Our target is an acyl carrier protein from Pseudomonadota, a member of a family of small proteins that carry acyl chains between enzymes. The sequence may represent just one domain.

Target sequence: MSERITKNEIRGRLVDMVAHALESPPQGIRCDILLSKLGVDSMAVVDMSAQLEAWLHMEIEPTIVWDYPTIDAMASYLEEQYLARASLS

Starting nanobody: QVQLVESGGRLVQTGGSLRLSCAASGDISGFYLTGWFRQAPGKEREFVAAIRVSSGNTYYADSVAGRFTISRDNAKNTVALQMNSLKPEDTAIYYCAALARKGPLGFTMYWGQGTQVTVSS

Computed backbone of the complex, before any changes:
Amino acid sequence: MSERITKNEIRGRLVDMVAHALESPPQGIRCDILLSKLGVDSMAVVDMSAQLEAWLHMEIEPTIVWDYPTIDAMASYLEEQYLARASLS
Amino acid sequence: QVQLVESGGRLVQTGGSLRLSCAASGDISGFYLTGWFRQAPGKEREFVAAIRVSSGNTYYADSVAGRFTISRDNAKNTVALQMNSLKPEDTAIYYCAALARKGPLGFTMYWGQGTQVTVSS
Repeated sequence: MSERITKNEIRGRLVDMVAHALESPPQGIRCDILLSKLGVDSMAVVDMSAQLEAWLHMEIEPTIVWDYPTIDAMASYLEEQYLARASLS
Repeated sequence: QVQLVESGGRLVQTGGSLRLSCAASGDISGFYLTGWFRQAPGKEREFVAAIRVSSGNTYYADSVAGRFTISRDNAKNTVALQMNSLKPEDTAIYYCAALARKGPLGFTMYWGQGTQVTVSS
């Protein structure tokens, strides 16, 4: 049993957060489309960054969407940061 | 109970400068991020800048980076936004915002009333 959070788990959590913000079913959320095109505004992104920070126990920039503007890009970045933090412990 | 009150919005010419201020009162002990959003007519409210209360780290939207500077005066519980090299596309209602921890279970976003900034060509 792995205790490590995986990229797929991060992607799934991001899908759930976006679905909640849009009041939409998670099945319709595309991970390769700009969050702005999906209708996620910057207020929602700031809230998402705080939720992710609490979940992953690491500092997450409220500006993350500007550098990583799709769920796929954000998940890849978050996994990289998570693994870097874990390798230091 | 938290109140945020903005001031400083006015009409300025392109290339000009303006300083916005936001005073916070009430139960501010849980503030995590404080900062500014803006909303232009017909557009969604968008992030402008934030400062992390614990570390003082600052974050800026790409459209304002290098032109705007956010700062916080912890003694006065104020956050300020210095806006330089203003452009007509900076025209918007600017909202002070604070993201606060509400116990271990979540976060709450508090908003000010907004202050109008108009940049004429």

We number each chain sequentially, without an antibody numbering scheme. All the structures and binding effects here are computed, not measured.

The site spans helices and loops. It offers nonpolar residues, including M43, V46, A50, A54, P62 and W66, alongside the acidic D41, D47, E53, E59 and E61. The nanobody meets it with all three CDR loops and part of its framework. Each trial modifies the running best, initially the starting design, and is compared with it.

## Trial 1: position 57

We log N to Y at position 57, in CDR2. Predicted affinity for the target worsens. The asparagine only grazes the target's E59, and with tyrosine there is no reliable bound pose. A bulky ring may be hard to accommodate here, but so faint a contact explains little.

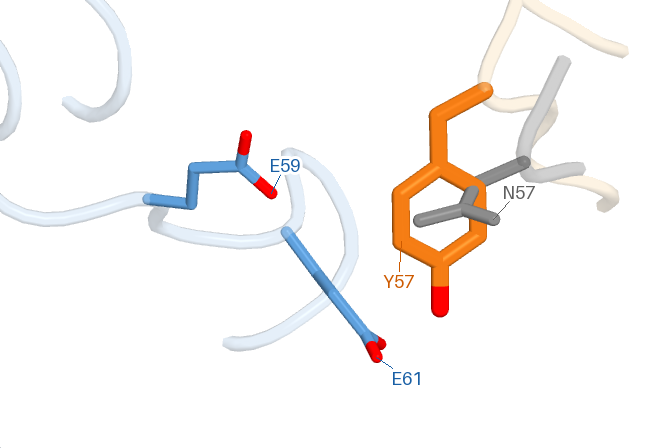
N to Y at position 57 near the target's E59 and E61, with the old side chain gray, the new one orange and target residues blue. Throughout, dashed lines are the polar contacts of just the one model drawn; a bond that most other predictions lack is treated as absent in the text.

## Trial 2: position 59

Computationally, the binder carrying Y to H at position 59 binds less favorably than the running best. This CDR2 tyrosine rests against the target's E61 and P62, whereas the histidine variant cannot be placed with confidence. Aromatic rings pack well against proline, and the smaller, more polar ring probably covers that surface less well.

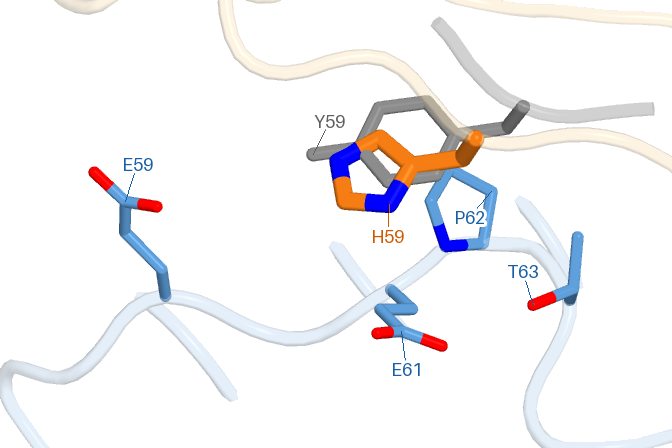
Y to H at position 59, with the target's E59, E61, P62 and T63.

## Trial 3: position 52

According to the prediction, R to V at position 52 makes the nanobody bind worse than the running best. This CDR2 arginine forms salt bridges with the target's E53 and E59, packs against E59 and hydrogen-bonds to the backbone of I60. Valine has neither the charge nor the reach for this, which likely explains why no dependable pose emerges.

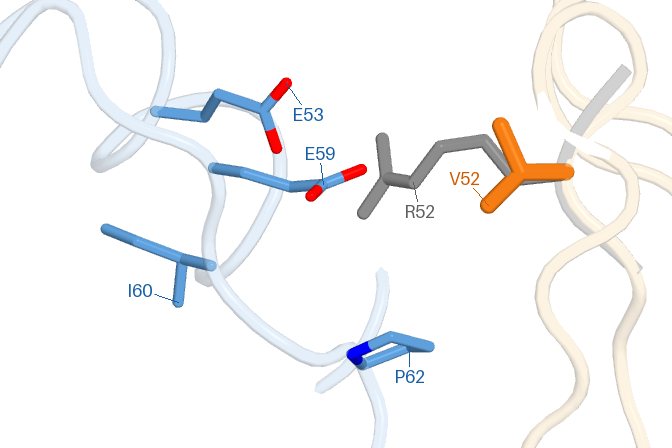
R to V at position 52, laid onto the earlier design's pose, with the target's E53, E59, I60 and P62.

## Trial 4: position 32

After Y to H at position 32, in CDR1, predicted affinity is much higher. The tyrosine packs against the target's E53 and hydrogen-bonds to it, while histidine only brushes A50 and E53. Elsewhere, the binder's F47 gains packing against the target's V46. So giving up a hydrogen bond can pay, perhaps because the smaller ring lets the rest of the interface settle. We carry H32 forward.

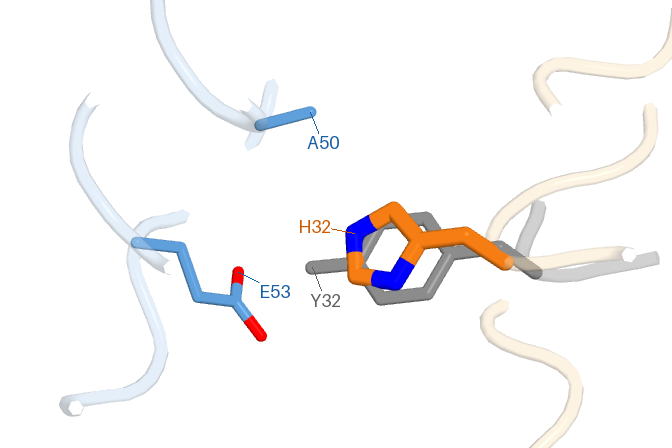
Y to H at position 32, with the target's A50 and E53.

## Trial 5: positions 52, 104 and 107

The binder is changed by R to K at position 52, P to V at position 104 and F to I at position 107. What follows is a large predicted impairment of binding, with no trustworthy pose. Lysine keeps the charge but lacks arginine's broad hydrogen-bonding head. In CDR3, P104 only skims the target's A54, while F107 lies across A50, Q51 and A54. We cannot separate the three effects.

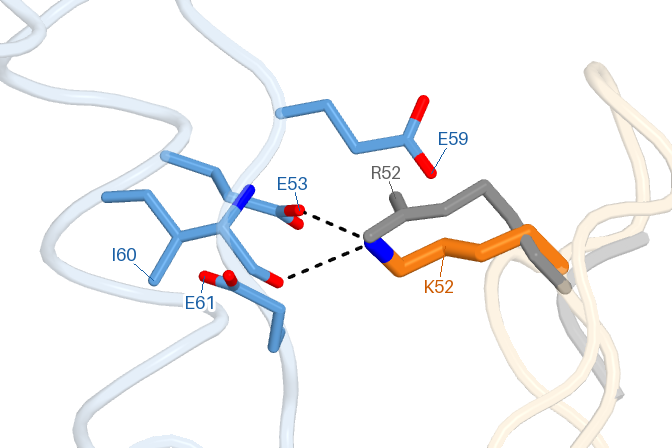
R to K at position 52, with the target's E53, E59, I60 and E61.

## Trial 6: positions 33, 52 and 107

We log L to V at position 33, R to K at position 52 and F to L at position 107. Predicted affinity worsens sharply, and the pose becomes uncertain. L33, in CDR1, packs against the target's P62, which valine may be too short to reach. With the arginine and the aromatic ring also gone, these conservative-looking substitutions together disturb much of the interface.

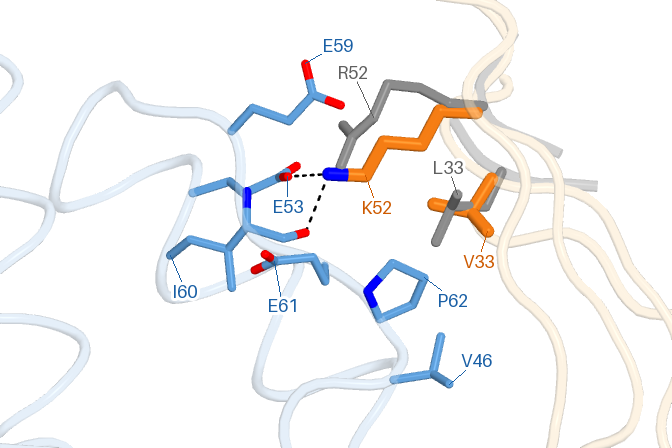
R to K at position 52 and L to V at position 33, with the target's V46, E53, E59, I60, E61 and P62.

## Trial 7: positions 52, 59 and 99

Computationally, the binder carrying R to D at position 52, Y to D at position 59 and L to Y at position 99 binds far less favorably than the running best. No convincing complex appears. Both aspartates put negative charge where the target presents glutamates, so repulsion is plausible. Tyrosine may also crowd the spot where L99, in CDR3, meets the target's V46.

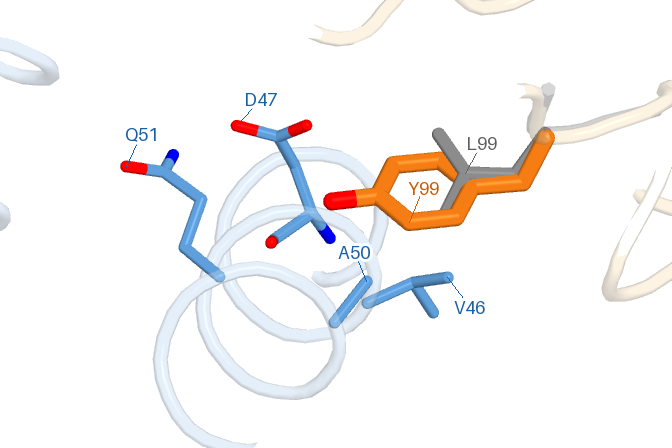
L to Y at position 99, laid onto the earlier design's pose, with the target's V46, D47, A50 and Q51.

## Trial 8: positions 31, 105 and 109

According to the prediction, the variant with F to I at position 31, L to T at position 105 and M to F at position 109 binds better than the running best. Position 31, in CDR1, makes no lasting contact either way. In CDR3, position 105 trades packing on the target's A54 and W55 for a light touch on Q51. At 109, methionine's glancing contact with the target's M43 and V46 becomes real packing with phenylalanine. That nonpolar fit is an attractive explanation, though it is not isolated here. All three substitutions carry forward.

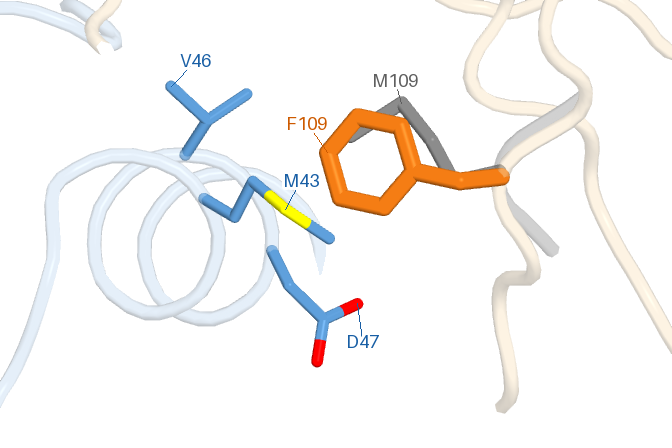
M to F at position 109, with the target's M43, V46 and D47.

## Trial 9: position 109

After F to V at position 109, predicted affinity is much lower. Phenylalanine's packing against the target's M43 and V46 gives way to an uncertain pose. Valine is hydrophobic too, but short and branched near the backbone, so we infer that this position needs reach as well.

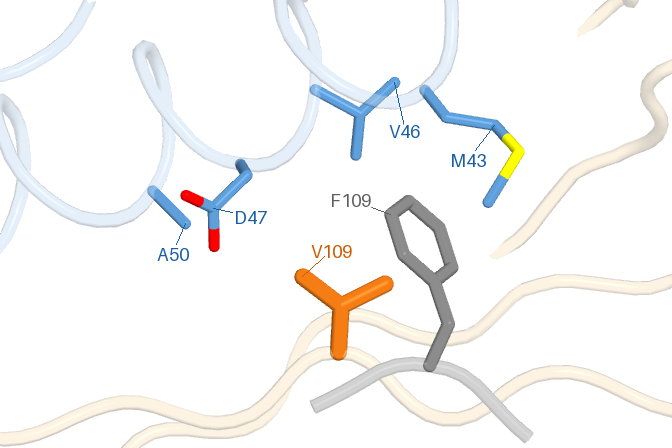
F to V at position 109, with the target's M43, V46, D47 and A50.

## Trial 10: positions 33, 52 and 107

The binder is changed by L to V at position 33, R to I at position 52 and F to Y at position 107. Modelled binding is severely impaired, with no reliable placement. Isoleucine cannot form salt bridges with the target's E53 and E59, and valine may fall short of P62. Tyrosine keeps a ring at 107, but in this company we cannot judge its added hydroxyl.

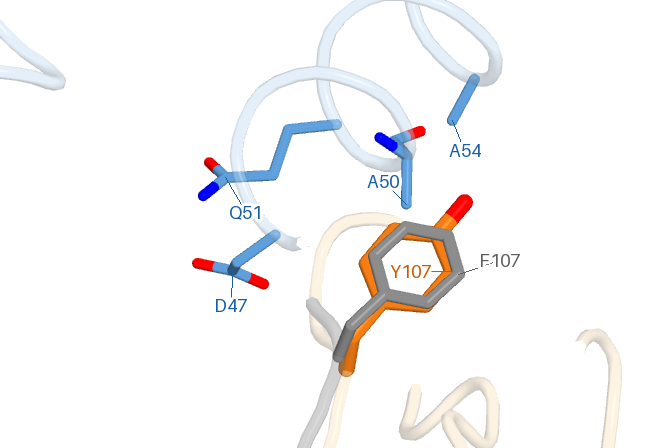
F to Y at position 107, laid onto the earlier design's pose, with the target's D47, A50, Q51 and A54.

## Trial 11: position 107

We log F to T at position 107. Predicted affinity worsens greatly. Here we do have a pose to inspect: threonine still packs against the target's A50 and adds a hydrogen bond to D47, while the binder's R101 gains a salt bridge with E53. Packing on Q51 and A54, however, is lost. The new polar contacts apparently cannot replace a broad ring lying along the helix.

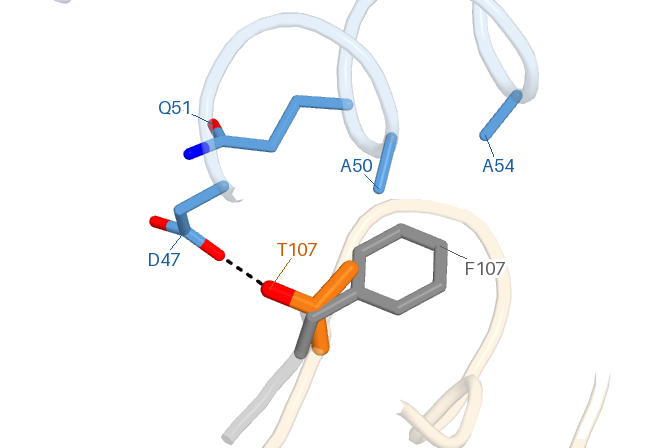
F to T at position 107, with the target's D47, A50, Q51 and A54.

## Trial 12: positions 59, 99 and 107

Computationally, the binder carrying Y to N at position 59, L to D at position 99 and F to Y at position 107 compares very unfavorably with the running best. Its pose is unresolved. Asparagine removes the ring against the target's E61 and P62, and aspartate puts a charge where leucine meets the nonpolar V46. Either could be costly, so tyrosine at 107 remains unjudged.

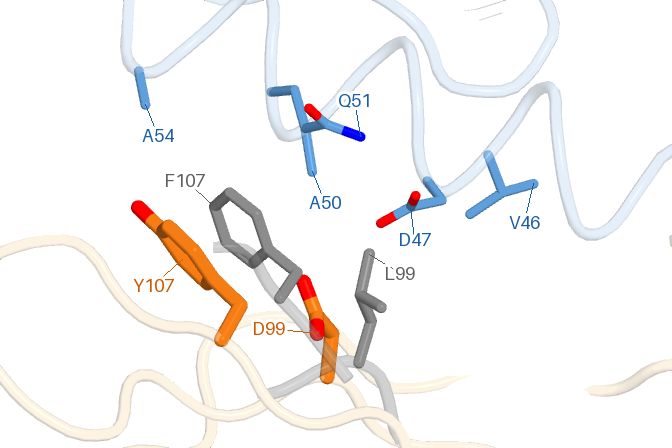
F to Y at position 107 and L to D at position 99, laid onto the earlier design's pose, with the target's V46, D47, A50, Q51 and A54.

## Trial 13: position 52

According to the prediction, the variant with R to M at position 52 binds far worse than the running best. It finds no dependable pose. Methionine is long and flexible, but cannot pair with the target's E53 and E59 or donate a hydrogen bond to the I60 backbone. Length alone seems insufficient without arginine's charged head.

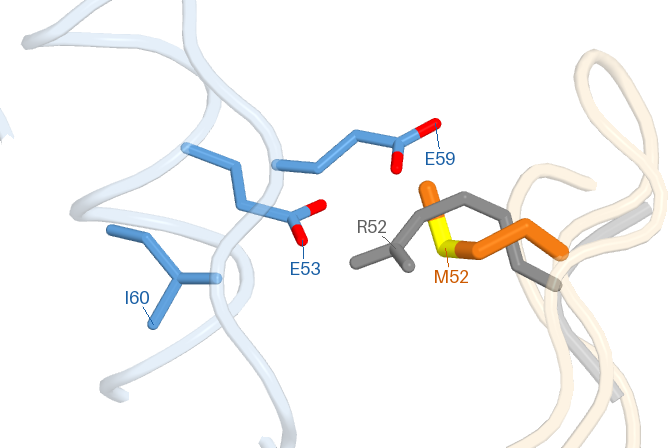
R to M at position 52, with the target's E53, E59 and I60.

## Trial 14: positions 58, 100 and 106

After T to P at position 58, A to V at position 100 and G to T at position 106, predicted affinity is higher. None of these positions holds a steady target contact, before or after. Elsewhere, the binder's T105 now packs against the target's A54 and W55, while its N57 loses a hydrogen bond to E59. Proline in CDR2 and branched residues in CDR3 may restrict the loops helpfully, but the contacts do not settle the cause. We keep all three.

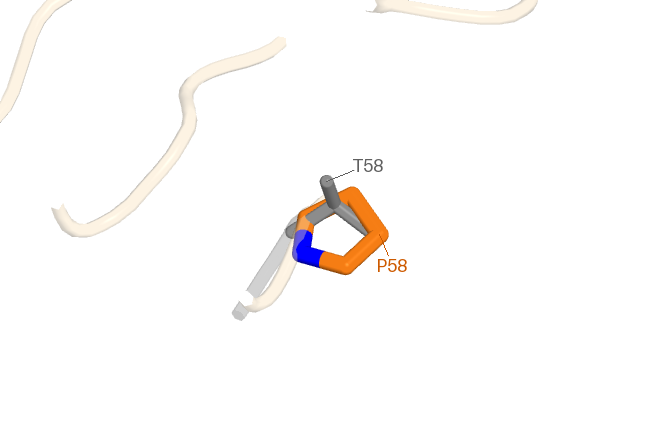
T to P at position 58, with no target residue close enough to be drawn.

## Trial 15: positions 52, 105 and 107

The binder is changed by R to W at position 52, T to E at position 105 and F to D at position 107. The predicted result is a major impairment of binding, and no credible pose. Tryptophan cannot supply arginine's salt bridges. The acidic replacements probably suit this surface poorly too, since T105 packs against the target's A54 and W55, and F107 against A50, Q51 and A54.

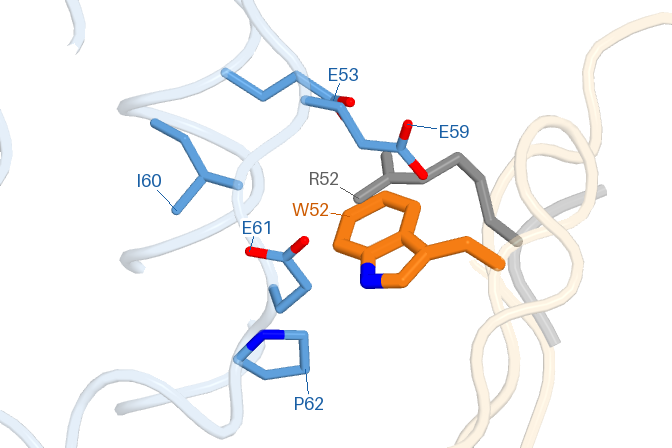
R to W at position 52, with the target's E53, E59, I60, E61 and P62.

## Trial 16: positions 32, 58 and 105

We log H to Y at position 32, P to T at position 58 and T to I at position 105. Predicted affinity worsens. H32 by now packs against the target's A50; tyrosine keeps that contact and restores packing and hydrogen bonding with E53. Position 58 still has no steady contact, and isoleucine at 105 meets A54 and W55 as threonine does. The contacts do not explain the decline, though it agrees with the earlier preference for histidine at 32.

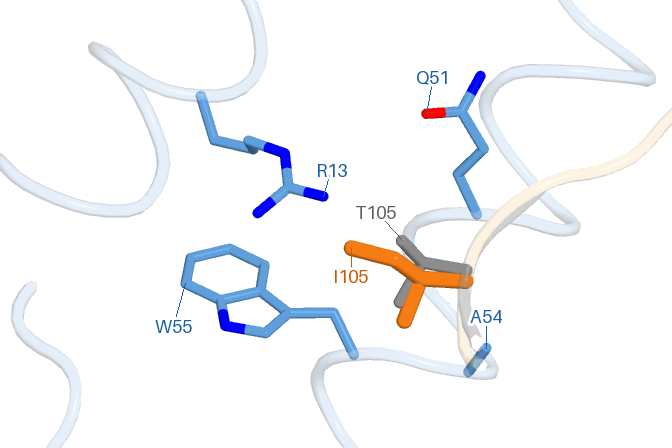
T to I at position 105, with the target's R13, Q51, A54 and W55.

## Trial 17: positions 55, 59 and 107

Computationally, the binder carrying S to G at position 55, Y to G at position 59 and F to I at position 107 binds much less favorably than the running best. It cannot be confidently placed. S55, in CDR2, only grazes the target's E59. Losing the rings against P62 and A54 seems the likelier cost, though the glycines may also loosen CDR2.

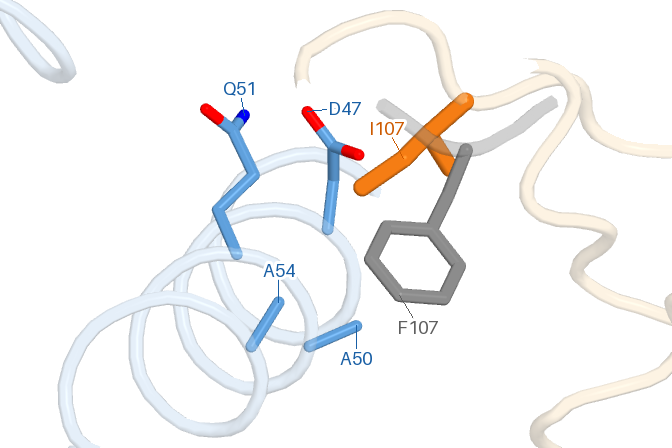
F to I at position 107, with the target's D47, A50, Q51 and A54.

## The design and its target

The overall best comes from trial 14, combining the substitutions of trials 4, 8 and 14. It is predicted to bind far better than the starting design, with a confidently modelled interface.

Final nanobody: QVQLVESGGRLVQTGGSLRLSCAASGDISGIHLTGWFRQAPGKEREFVAAIRVSSGNPYYADSVAGRFTISRDNAKNTVALQMNSLKPEDTAIYYCAALVRKGPTTFTFYWGQGTQVTVSS

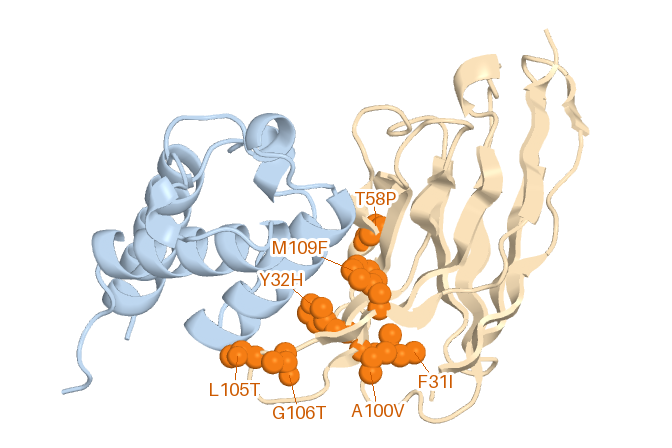
The whole final complex, with the target pale blue, the binder pale orange and side chains that differ from the start as orange spheres.

So what does this target want? The predictions favor arginine at binder position 52, engaging the target's E53, E59 and I60 backbone. They favor aromatic rings at 59 and 107: tyrosine against E61 and P62, and phenylalanine across A50, Q51 and A54. At 109 they favor a large hydrophobic side chain, best phenylalanine, over M43 and V46, and at 32, histidine rather than tyrosine beside A50.

Around these, the binder's L33 meets P62, L99 meets V46, and T105 meets A54 and W55, although none is tested alone. The framework's F37 and W111 cover M43, and its F47 contacts S42, V46, T63 and W66. These go unvaried, as does the binder's E44, which still sits near the like-charged D41.

The predictions argue against replacing R52, shrinking the rings at 59, 107 or 109, and enlarging N57 to tyrosine. More tentatively, they discourage new acidic residues facing this already acidic site. Above all, they favor keeping the arginine anchor and the broad nonpolar packing over trading either for extra polar contacts.